A lone tryptophan sits on a β-strand of bacterial small ribosomal subunit protein bS6, in a site that combines hydrophobic side chains, charged residues and an acidic tail. The binder is an antibody Fv.

Target: MKAYEVLYIVKPTLDDEAREAVLDSIKNIITEAKGEVGEIDVWGSRKLAYPIEKFRDGVYTLVNFKADVEFPKELDRRLKISEDVIRHVIVAQEEN

Starting design: VH: EVQLVQSGAEVKKPGSSVKVSCKASGGTSSIYIISWVRQAPGQGLEWMGGILVNIGEPNYAQKFQGRVTITADESTSTAYMELSSLRSEDTAVYYCARARVRRYSLEIYSWGQGTLVTVSS VL: NFMLTQPHSVSESPGKTVTISCTRSSGSIEEYSMYWYQQRPGSAPTTVIYRNDKRPSGVPDRFSGSIDSSSNSASLTISGLKTEDEADYYCQSADDDPFTGVFGGGTKLTVL

The predicted pose of the binder on its target:
């Protein structure tokens, strides 16, 4: 298994419960693929450099995880079709 | 261990612009910030702004809003800081610094060597 | 917005102990991690304390950090002072807005 980070941004209009549901969904996607969820860091609302879908703010969350090298494609696909995730990036933790 | 190498010293006239580069090598890929900090002669460190490199989102100190532009090119591992409408008080050493992204902190773990920018009237 | 206030200078003899203070003007110091940097003349800063009280690899254990909630301040303590410790020292912290960094005004340490 390889180490990854995902940073995703959700609509600022979500309440705490809806934001937690998005996080829980992402955790479930990882564990269903037999991945391991690591450290989670939920940021506060932050202004975006550019508006996304008319939003000028968003709530950022960083999730560390381990998974097979093929899994990040599936996570990327799932996040692209999410109604509540307005941006994301997945980075492999590669040495040197 | 990450090494940050900045572009060379520059001499500029008032009213012009300067663009300083900061190239990273080594270390582990991750989600990170490049922060820009300047130091005028005999003065302290002053945070100017930073960029979350992987998504290209900058944030600027209020003092520099409107004059500074921070960008990054992830494909070349290089960040840039451009300061416009230069004045003599902008004479300083400009540092880039690489930071881990954490809530409630800016955790700098590597500094560039600094770039002297001299603005002579 | 907040400010970090440091003394302009401190001095002490070799072998002695010095403490450099850093007071945060607003927001609880317990909520926001404090960082300390050493800068020798002509050099870039280097980290000597991170996350309030932790030392990076290679920093001598005579460097220590602490915070005090009642005064909303942090301290950098250097024991067994050496002439090589003569430098400028900066504290740095952040607030709720990610990517922000605020530096104290700096403290010149003279080892006499």
């Amino acid at each position: 298994m390889k180490a990854y980070e995902v940073l995703y941004i959700v609509k600022p209009t979500l309440d705490d419960e809806a934001r937690e549901a998005v996080l829980d969904s992402i955790k479930n996607i990882i564990t269903e693929a037999k991945g391991e969820v690591g450290e989670i860091d939920v940021w506060g609302s932050r202004k975006l450099a550019y508006p996304i879908e008319k939003f000028r703010d968003g709530v950022y969350t960083l999730v560390n995880f381990k998974a097979d090298v093929e899994f990040p494609k599936e996570l990327d696909r799932r996040l692209k079709i999410s109604e509540d995730v307005i941006r994301h990036v997945i980075v492999a933790q590669e040495e040197n | 261990e990450v090494q940050l190498v900045q572009s060379g010293a520059e001499v500029k006239k008032p009213g012009s612009s300067v663009k300083v580069s900061c190239k990273a090598s080594g270390g582990t890929s991750s989600i990170y910030i490049i922060s820009w900090v300047r130091q005028a002669p005999g003065q302290g460190l002053e945070w100017m702004g930073g960029i979350l490199v992987n998504i290209g989102e900058p944030n600027y100190a209020q003092k520099f809003q409107g004059r500074v532009t921070i960008t990054a090119d992830e494909s070349t591992s290089t960040a840039y800081m451009e300061l416009s409408s230069l004045r003599s008080e902008d004479t300083a050493v400009y540092y880039c610094a690489r930071a881990r992204v954490r809530r409630y902190s800016l955790e700098i773990y590597s500094w560039g060597q600094g770039t002297l920018v001299t603005v002579s009237s | 917005n907040f400010m970090l206030t440091q003394p302009h200078s401190v001095s002490e003899s070799p072998g002695k102990t010095v403490t450099i203070s850093c007071t945060r003007s607003s927001g609880s110091i317990e909520e926001y991690s404090m960082y300390w940097y050493q800068q020798r003349p002509g050099s870039a800063p280097t980290t000597v304390i991170y996350r309030n009280d932790k030392r990076p690899s290679g920093v001598p254990d005579r460097f220590s950090g602490s915070i005090d909630s009642s005064s909303n301040s942090a301290s950098l303590t250097i024991s067994g002072l050496k002439t090589e410790d003569e430098a400028d020292y900066y504290c740095q912290s952040a607030d709720d807005d990610p990517f922000t960094g605020v530096f104290g005004g700096g403290t010149k340490l003279t080892v006499l």

All structures and binding changes here are computed predictions, unconfirmed by experiment. Antibody residues are marked HC (heavy chain) or LC (light chain) and numbered sequentially along each chain; unmarked residues are the target's. Each design is made from and compared with the incumbent, the best so far.

Which way does HC isoleucine 31 to asparagine shift affinity?

Prediction: Sharply downward, so the starting design stays. HC Ile31, in CDR-H1, rests against Glu5, Leu7 and Val91, and its backbone hydrogen-bonds to Glu5. The variant cannot be placed reliably, but a polar amide is presumably a poor partner for these hydrophobic strand residues.

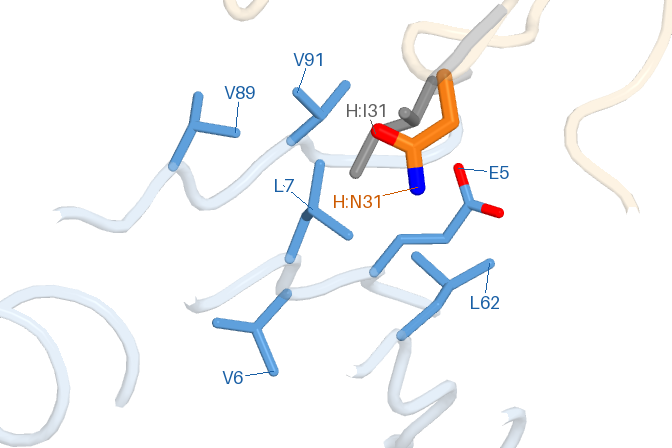
HC isoleucine 31 (gray) to asparagine (orange), overlaid on the earlier pose, with target residues including Glu5, Leu7 and Val91 in blue. Here and below, any dashes link polar atoms that lie close in one sampled model; the text goes by what most predictions agree on, which may be fewer bonds.

Is HC arginine 102 to histidine a gain, a loss or neutral for binding?

Prediction: A large gain, and the new incumbent. Either side chain only grazes Asp41 from CDR-H3, so local contacts do not explain it. The benefit may be indirect: HC Gly27 and HC Ser29 gain hydrogen bonds to Asn96 and Glu94 in the tail, and HC Tyr104 settles against Trp43.

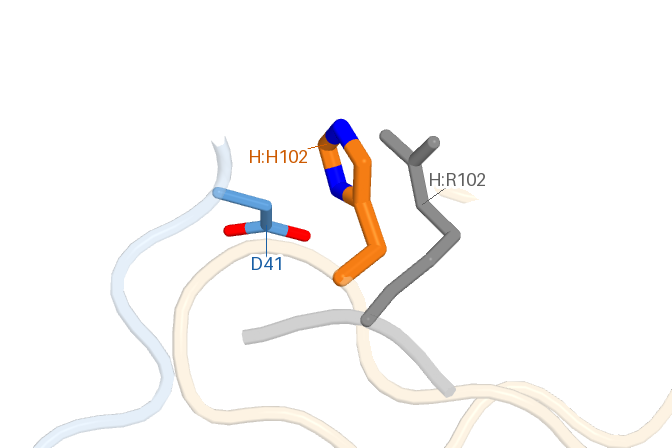
HC arginine 102 to histidine, beside target Asp41.

Does a design with HC serine 29 to tyrosine, histidine 102 to arginine and tyrosine 104 to glycine at least match the incumbent?

Prediction: No, it falls far short. HC Ser29 hydrogen-bonds to Glu94 and Asn96, whereas the bulky tyrosine merely brushes the tail, and HC Gly27 loses its bonds to Asn96. Glycine gives up contact with Trp43 and Gly44. The helpful histidine is also reverted, so the blame cannot be apportioned.

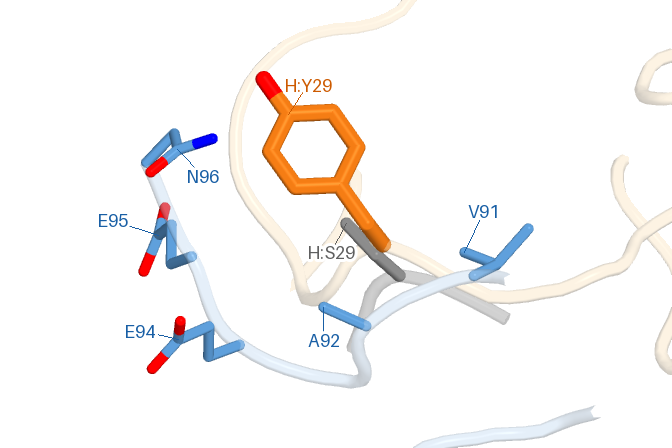
HC serine 29 to tyrosine, with target Ala92, Glu94 and Asn96.

Is HC threonine 28 to arginine worth synthesizing for tighter binding?

Prediction: Probably not; binding looks unchanged, and threonine stays. HC Thr28 lies against Gln93 and Glu94 and hydrogen-bonds to Glu95. Arginine touches Gln93 and Glu95 but forms no salt bridge, which suggests that positive charge near the acidic tail is not enough by itself.

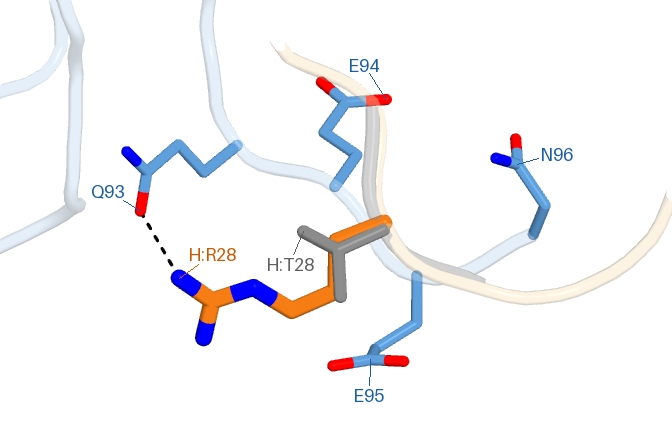
HC threonine 28 to arginine, along target Gln93 through Asn96.

Where does affinity go with HC threonine 28 to asparagine, serine 30 to tyrosine and isoleucine 55 to valine?

Prediction: Steeply down, and none is kept. Asparagine loses the bond to Glu95, tyrosine makes as little contact as serine, and the loop's backbone bonds to Glu94 and Asn96 disappear. In CDR-H2, the shorter valine keeps Val89 but lets go of Arg87. Either loop could account for the drop.

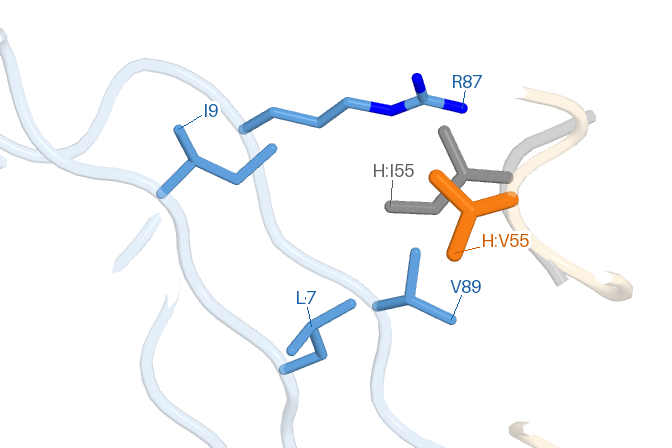
HC isoleucine 55 to valine, among target Leu7, Ile9, Arg87 and Val89.

Does HC proline 58 to glycine count as gain, loss or neutral?

Prediction: A loss, so proline remains. Its faint contact with Ala49 vanishes, and LC Phe99 leaves Trp43 and Tyr60, although HC Leu52 picks up Leu7. Proline's rigid ring may brace the neighboring interface in a way that flexible glycine cannot.

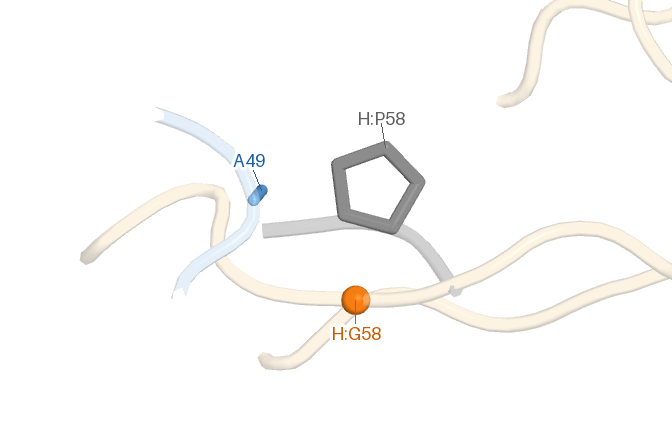
HC proline 58 to glycine, near target Ala49.

I need a binder as good as the incumbent. Do HC threonine 28 to serine, serine 29 to tyrosine and arginine 103 to asparagine together clear that bar?

Prediction: No, the design falls short and is set aside. The tyrosine leans on Glu94, but the hydrogen bonds from HC positions 27 through 29 to the tail are gone. So is the backbone bond from HC position 103 to Asp41. Packing alone apparently does not replace these polar links.

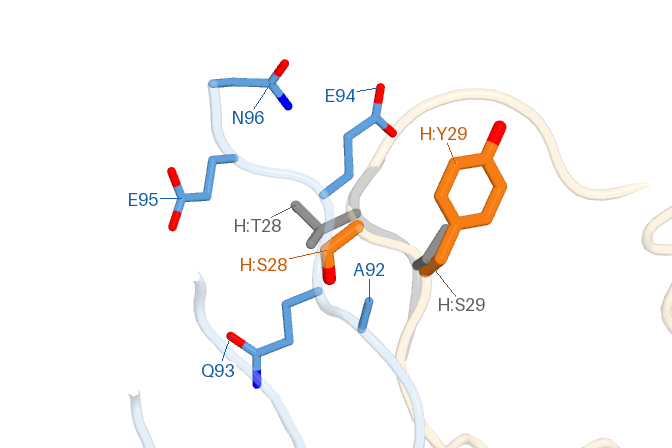
HC serine 29 to tyrosine and threonine 28 to serine, beside target Ala92 through Asn96.

For tighter binding, is it worth making HC serine 29 to lysine, serine 30 to arginine and isoleucine 55 to leucine?

Prediction: Yes, it likely binds better, and it becomes the incumbent. HC Lys29 loses serine's bond to Asn96 but keeps the backbone pairing with Glu94 and adds a salt bridge to it. HC Arg30, replacing a serine that hardly reaches the target, forms a salt bridge with Glu5 and a hydrogen bond to Gln93. HC Leu55 preserves the contacts with Arg87 and Val89. Charge pairing is a plausible cause, though no mutation is tested alone.

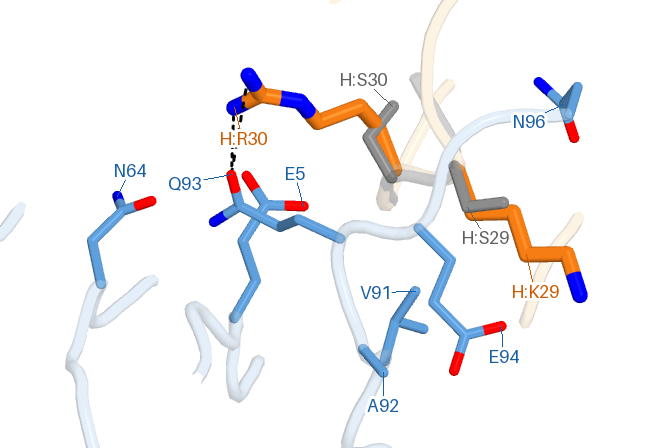
HC serine 29 to lysine and serine 30 to arginine, with target Glu5, Gln93 and Glu94.

In which direction do HC isoleucine 31 to leucine, leucine 52 to tyrosine and leucine 55 to methionine move affinity?

Prediction: Far downward; the incumbent stands. The original three side chains cover much of the strand surface, including Leu7, Trp43, Leu62, Val89 and Val91. No dependable arrangement emerges for the variant. The replacements are still largely hydrophobic, so shape and size probably matter too.

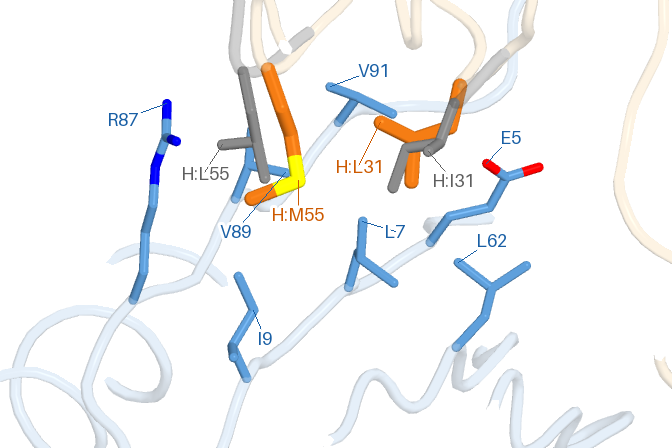
HC leucine 55 to methionine and isoleucine 31 to leucine, with target Leu7, Leu62, Val89 and Val91.

How should HC leucine 52 to valine be labelled: gain, loss or neutral?

Prediction: Loss, and leucine is retained. HC Leu52 spans Leu7 and Trp43, while valine, a carbon shorter, reaches only Trp43. HC Leu55 takes up Leu7, but HC Glu57 no longer rests on Tyr60 and HC Arg103 loses its bond to Asp41. Valine may underfill the space and unsettle its surroundings.

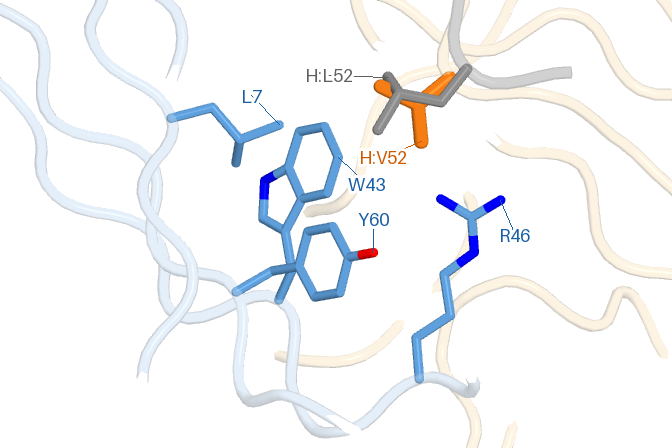
HC leucine 52 to valine, with target Leu7, Trp43, Arg46 and Tyr60.

Can HC lysine 29 to tyrosine, histidine 102 to lysine and tyrosine 104 to glycine together equal the incumbent?

Prediction: No, they miss by a wide margin and are dropped. Tyrosine keeps the backbone bond to Glu94 and meets Val91, but cannot form the salt bridge. Lysine, like histidine, only skims Glu39 and Asp41, and glycine surrenders Trp43 and Gly44. The lost charge pair and the lost histidine are both possible causes.

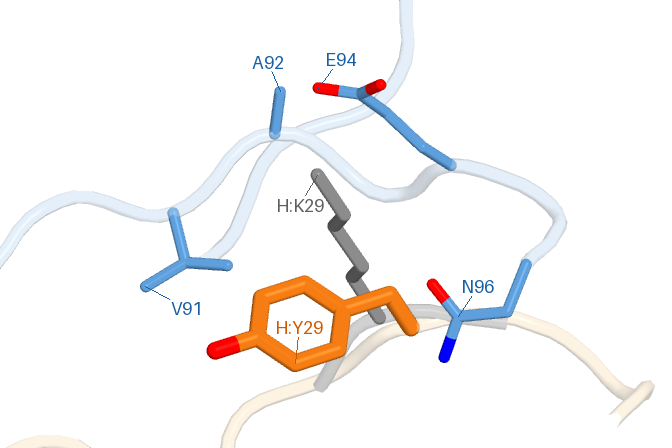
HC lysine 29 to tyrosine, near target Val91, Glu94 and Asn96.

Would HC arginine 30 to asparagine, isoleucine 31 to valine and valine 101 to phenylalanine repay synthesis with tighter binding?

Prediction: No, the design probably binds worse, and the incumbent holds. Short, neutral asparagine forfeits the salt bridge to Glu5 and the bond to Gln93. HC Val31 keeps most of isoleucine's contacts but misses Val6 and Trp43. HC Phe101 sits on Trp43 as valine does, gaining no new partner from its ring.

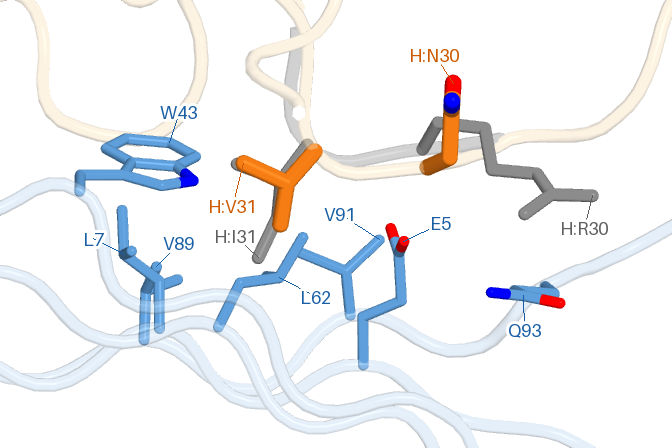
HC isoleucine 31 to valine and arginine 30 to asparagine, with target Glu5, Leu7, Trp43 and Gln93.

Does affinity rise or fall with HC glutamate 57 to glycine, LC aspartate 96 to threonine and LC aspartate 97 to asparagine?

Prediction: It falls heavily, so all three acids stay. HC Glu57 forms salt bridges with Arg46 and Arg87 and a hydrogen bond to Tyr60, none of which glycine supplies. Several CDR-H1 backbone bonds to the tail also go. The LC aspartates lose only glancing contacts, making the glutamate the likeliest cause, though it is not isolated.

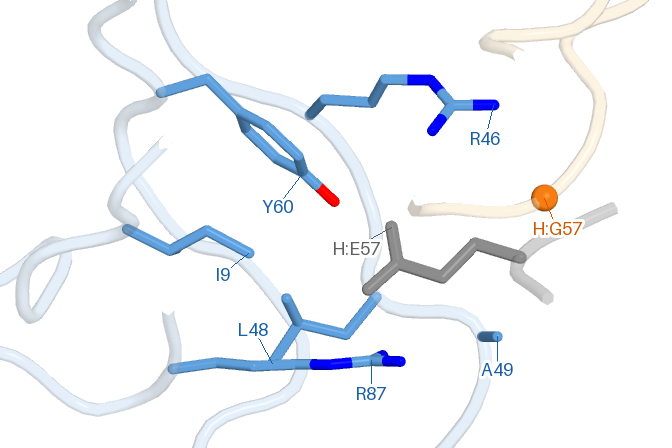
HC glutamate 57 to glycine, with target Arg46, Ala49, Tyr60 and Arg87.

Gain, loss or neutral: which describes HC threonine 28 to tyrosine?

Prediction: Neutral, leaving the incumbent in place. Both residues lie along Glu94 and Glu95, and tyrosine adds a hydrogen bond to Glu95. Such a bond may be worth little at a chain end, where water can compete for it.

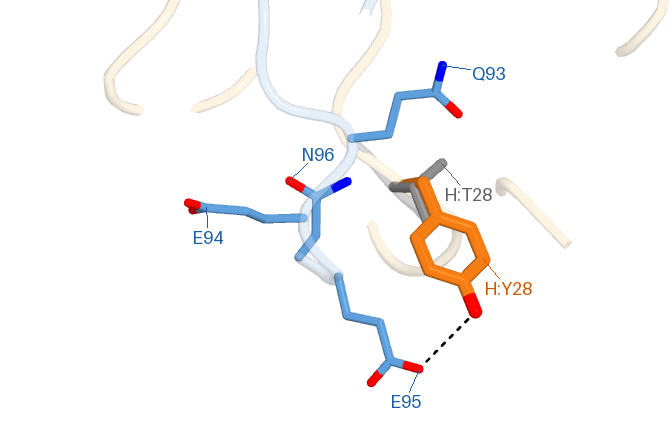
HC threonine 28 to tyrosine, beside target Gln93 through Asn96.

Is a design with HC threonine 28 to serine, isoleucine 31 to tyrosine and valine 101 to isoleucine at least as good as the incumbent?

Prediction: No, it is far worse and goes no further. Its position on the target is too uncertain for contacts to be read. In the incumbent, HC Thr28 touches the tail, HC Val101 touches Trp43, and HC Ile31 nestles among Leu7, Leu62 and Val91. A tyrosine ring may not fit that last spot, although the other mutations could contribute.

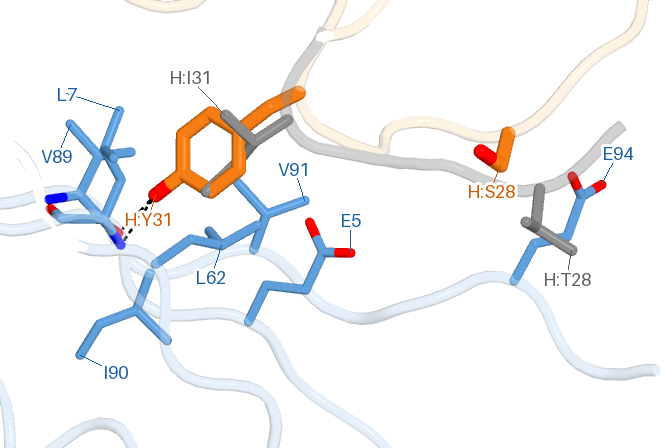
HC isoleucine 31 to tyrosine and threonine 28 to serine, with target Leu7, Leu62, Val91 and Glu94.

If tighter binding is the goal, should I make HC tyrosine 104 to glycine with LC alanine 94 to serine and LC proline 98 to asparagine?

Prediction: Yes, binding likely improves, and this design takes over. In CDR-L3, proline scarcely meets Trp43, whereas LC Asn98 lies against Lys47 and hydrogen-bonds to its backbone. The LC Asp95 backbone gains a bond to Arg46, and LC Phe99 regains Tyr60. LC position 94 has no lasting contact either way, and HC Gly104 gives up the packing on Trp43 and Gly44. The new LC contacts seem the best explanation, and the glycine, also present in two poor designs, is evidently tolerable in this company.

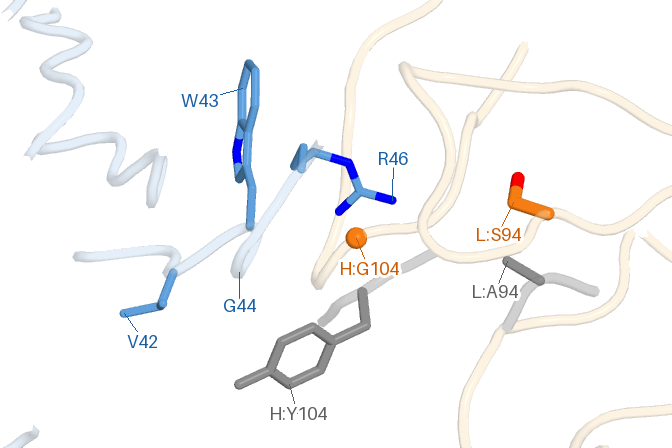
HC tyrosine 104 to glycine and LC alanine 94 to serine, with target Val42, Trp43, Gly44 and Arg46.

Which design is best overall?

This last one, which is predicted to bind far better than the start. It carries HC Lys29, Arg30, Leu55, His102 and Gly104, with LC Ser94 and Asn98.

Final design: VH: EVQLVQSGAEVKKPGSSVKVSCKASGGTKRIYIISWVRQAPGQGLEWMGGILVNLGEPNYAQKFQGRVTITADESTSTAYMELSSLRSEDTAVYYCARARVHRGSLEIYSWGQGTLVTVSS VL: NFMLTQPHSVSESPGKTVTISCTRSSGSIEEYSMYWYQQRPGSAPTTVIYRNDKRPSGVPDRFSGSIDSSSNSASLTISGLKTEDEADYYCQSSDDDNFTGVFGGGTKLTVL

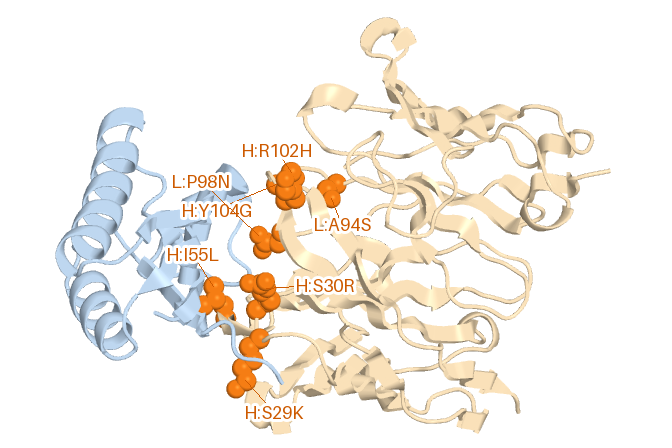
The whole final complex, with the target pale blue, the binder pale orange and side chains that differ from the start as orange spheres.

What does this target want from a binder?

The predictions favor well-fitted aliphatic side chains over the strands: HC Ile31 on Leu7, Leu62 and Val91, HC Leu55 on Arg87 and Val89, and HC Leu52 and HC Val101 on Trp43, joined by aromatic LC Phe99. Around this core they favor complementary charges, with HC Glu57 facing Arg87 and long basic residues at HC 29 and 30 near Glu94, Gln93 and Glu5. Hydrogen bonds secure the edges, from the CDR-H1 backbone to the tail and from CDR-L3, including LC Asn98, to Arg46 and Lys47. Histidine is preferred over arginine at HC 102 despite little direct contact, while HC 28 accepts arginine or tyrosine without benefit.

The predictions disfavor asparagine at HC 31, a shorter side chain at HC 52 and glycine at HC 58. With less certainty, since these occur only in combinations, they also argue against other replacements of HC Ile31, tyrosine at HC 29 and removing the charge of HC Glu57.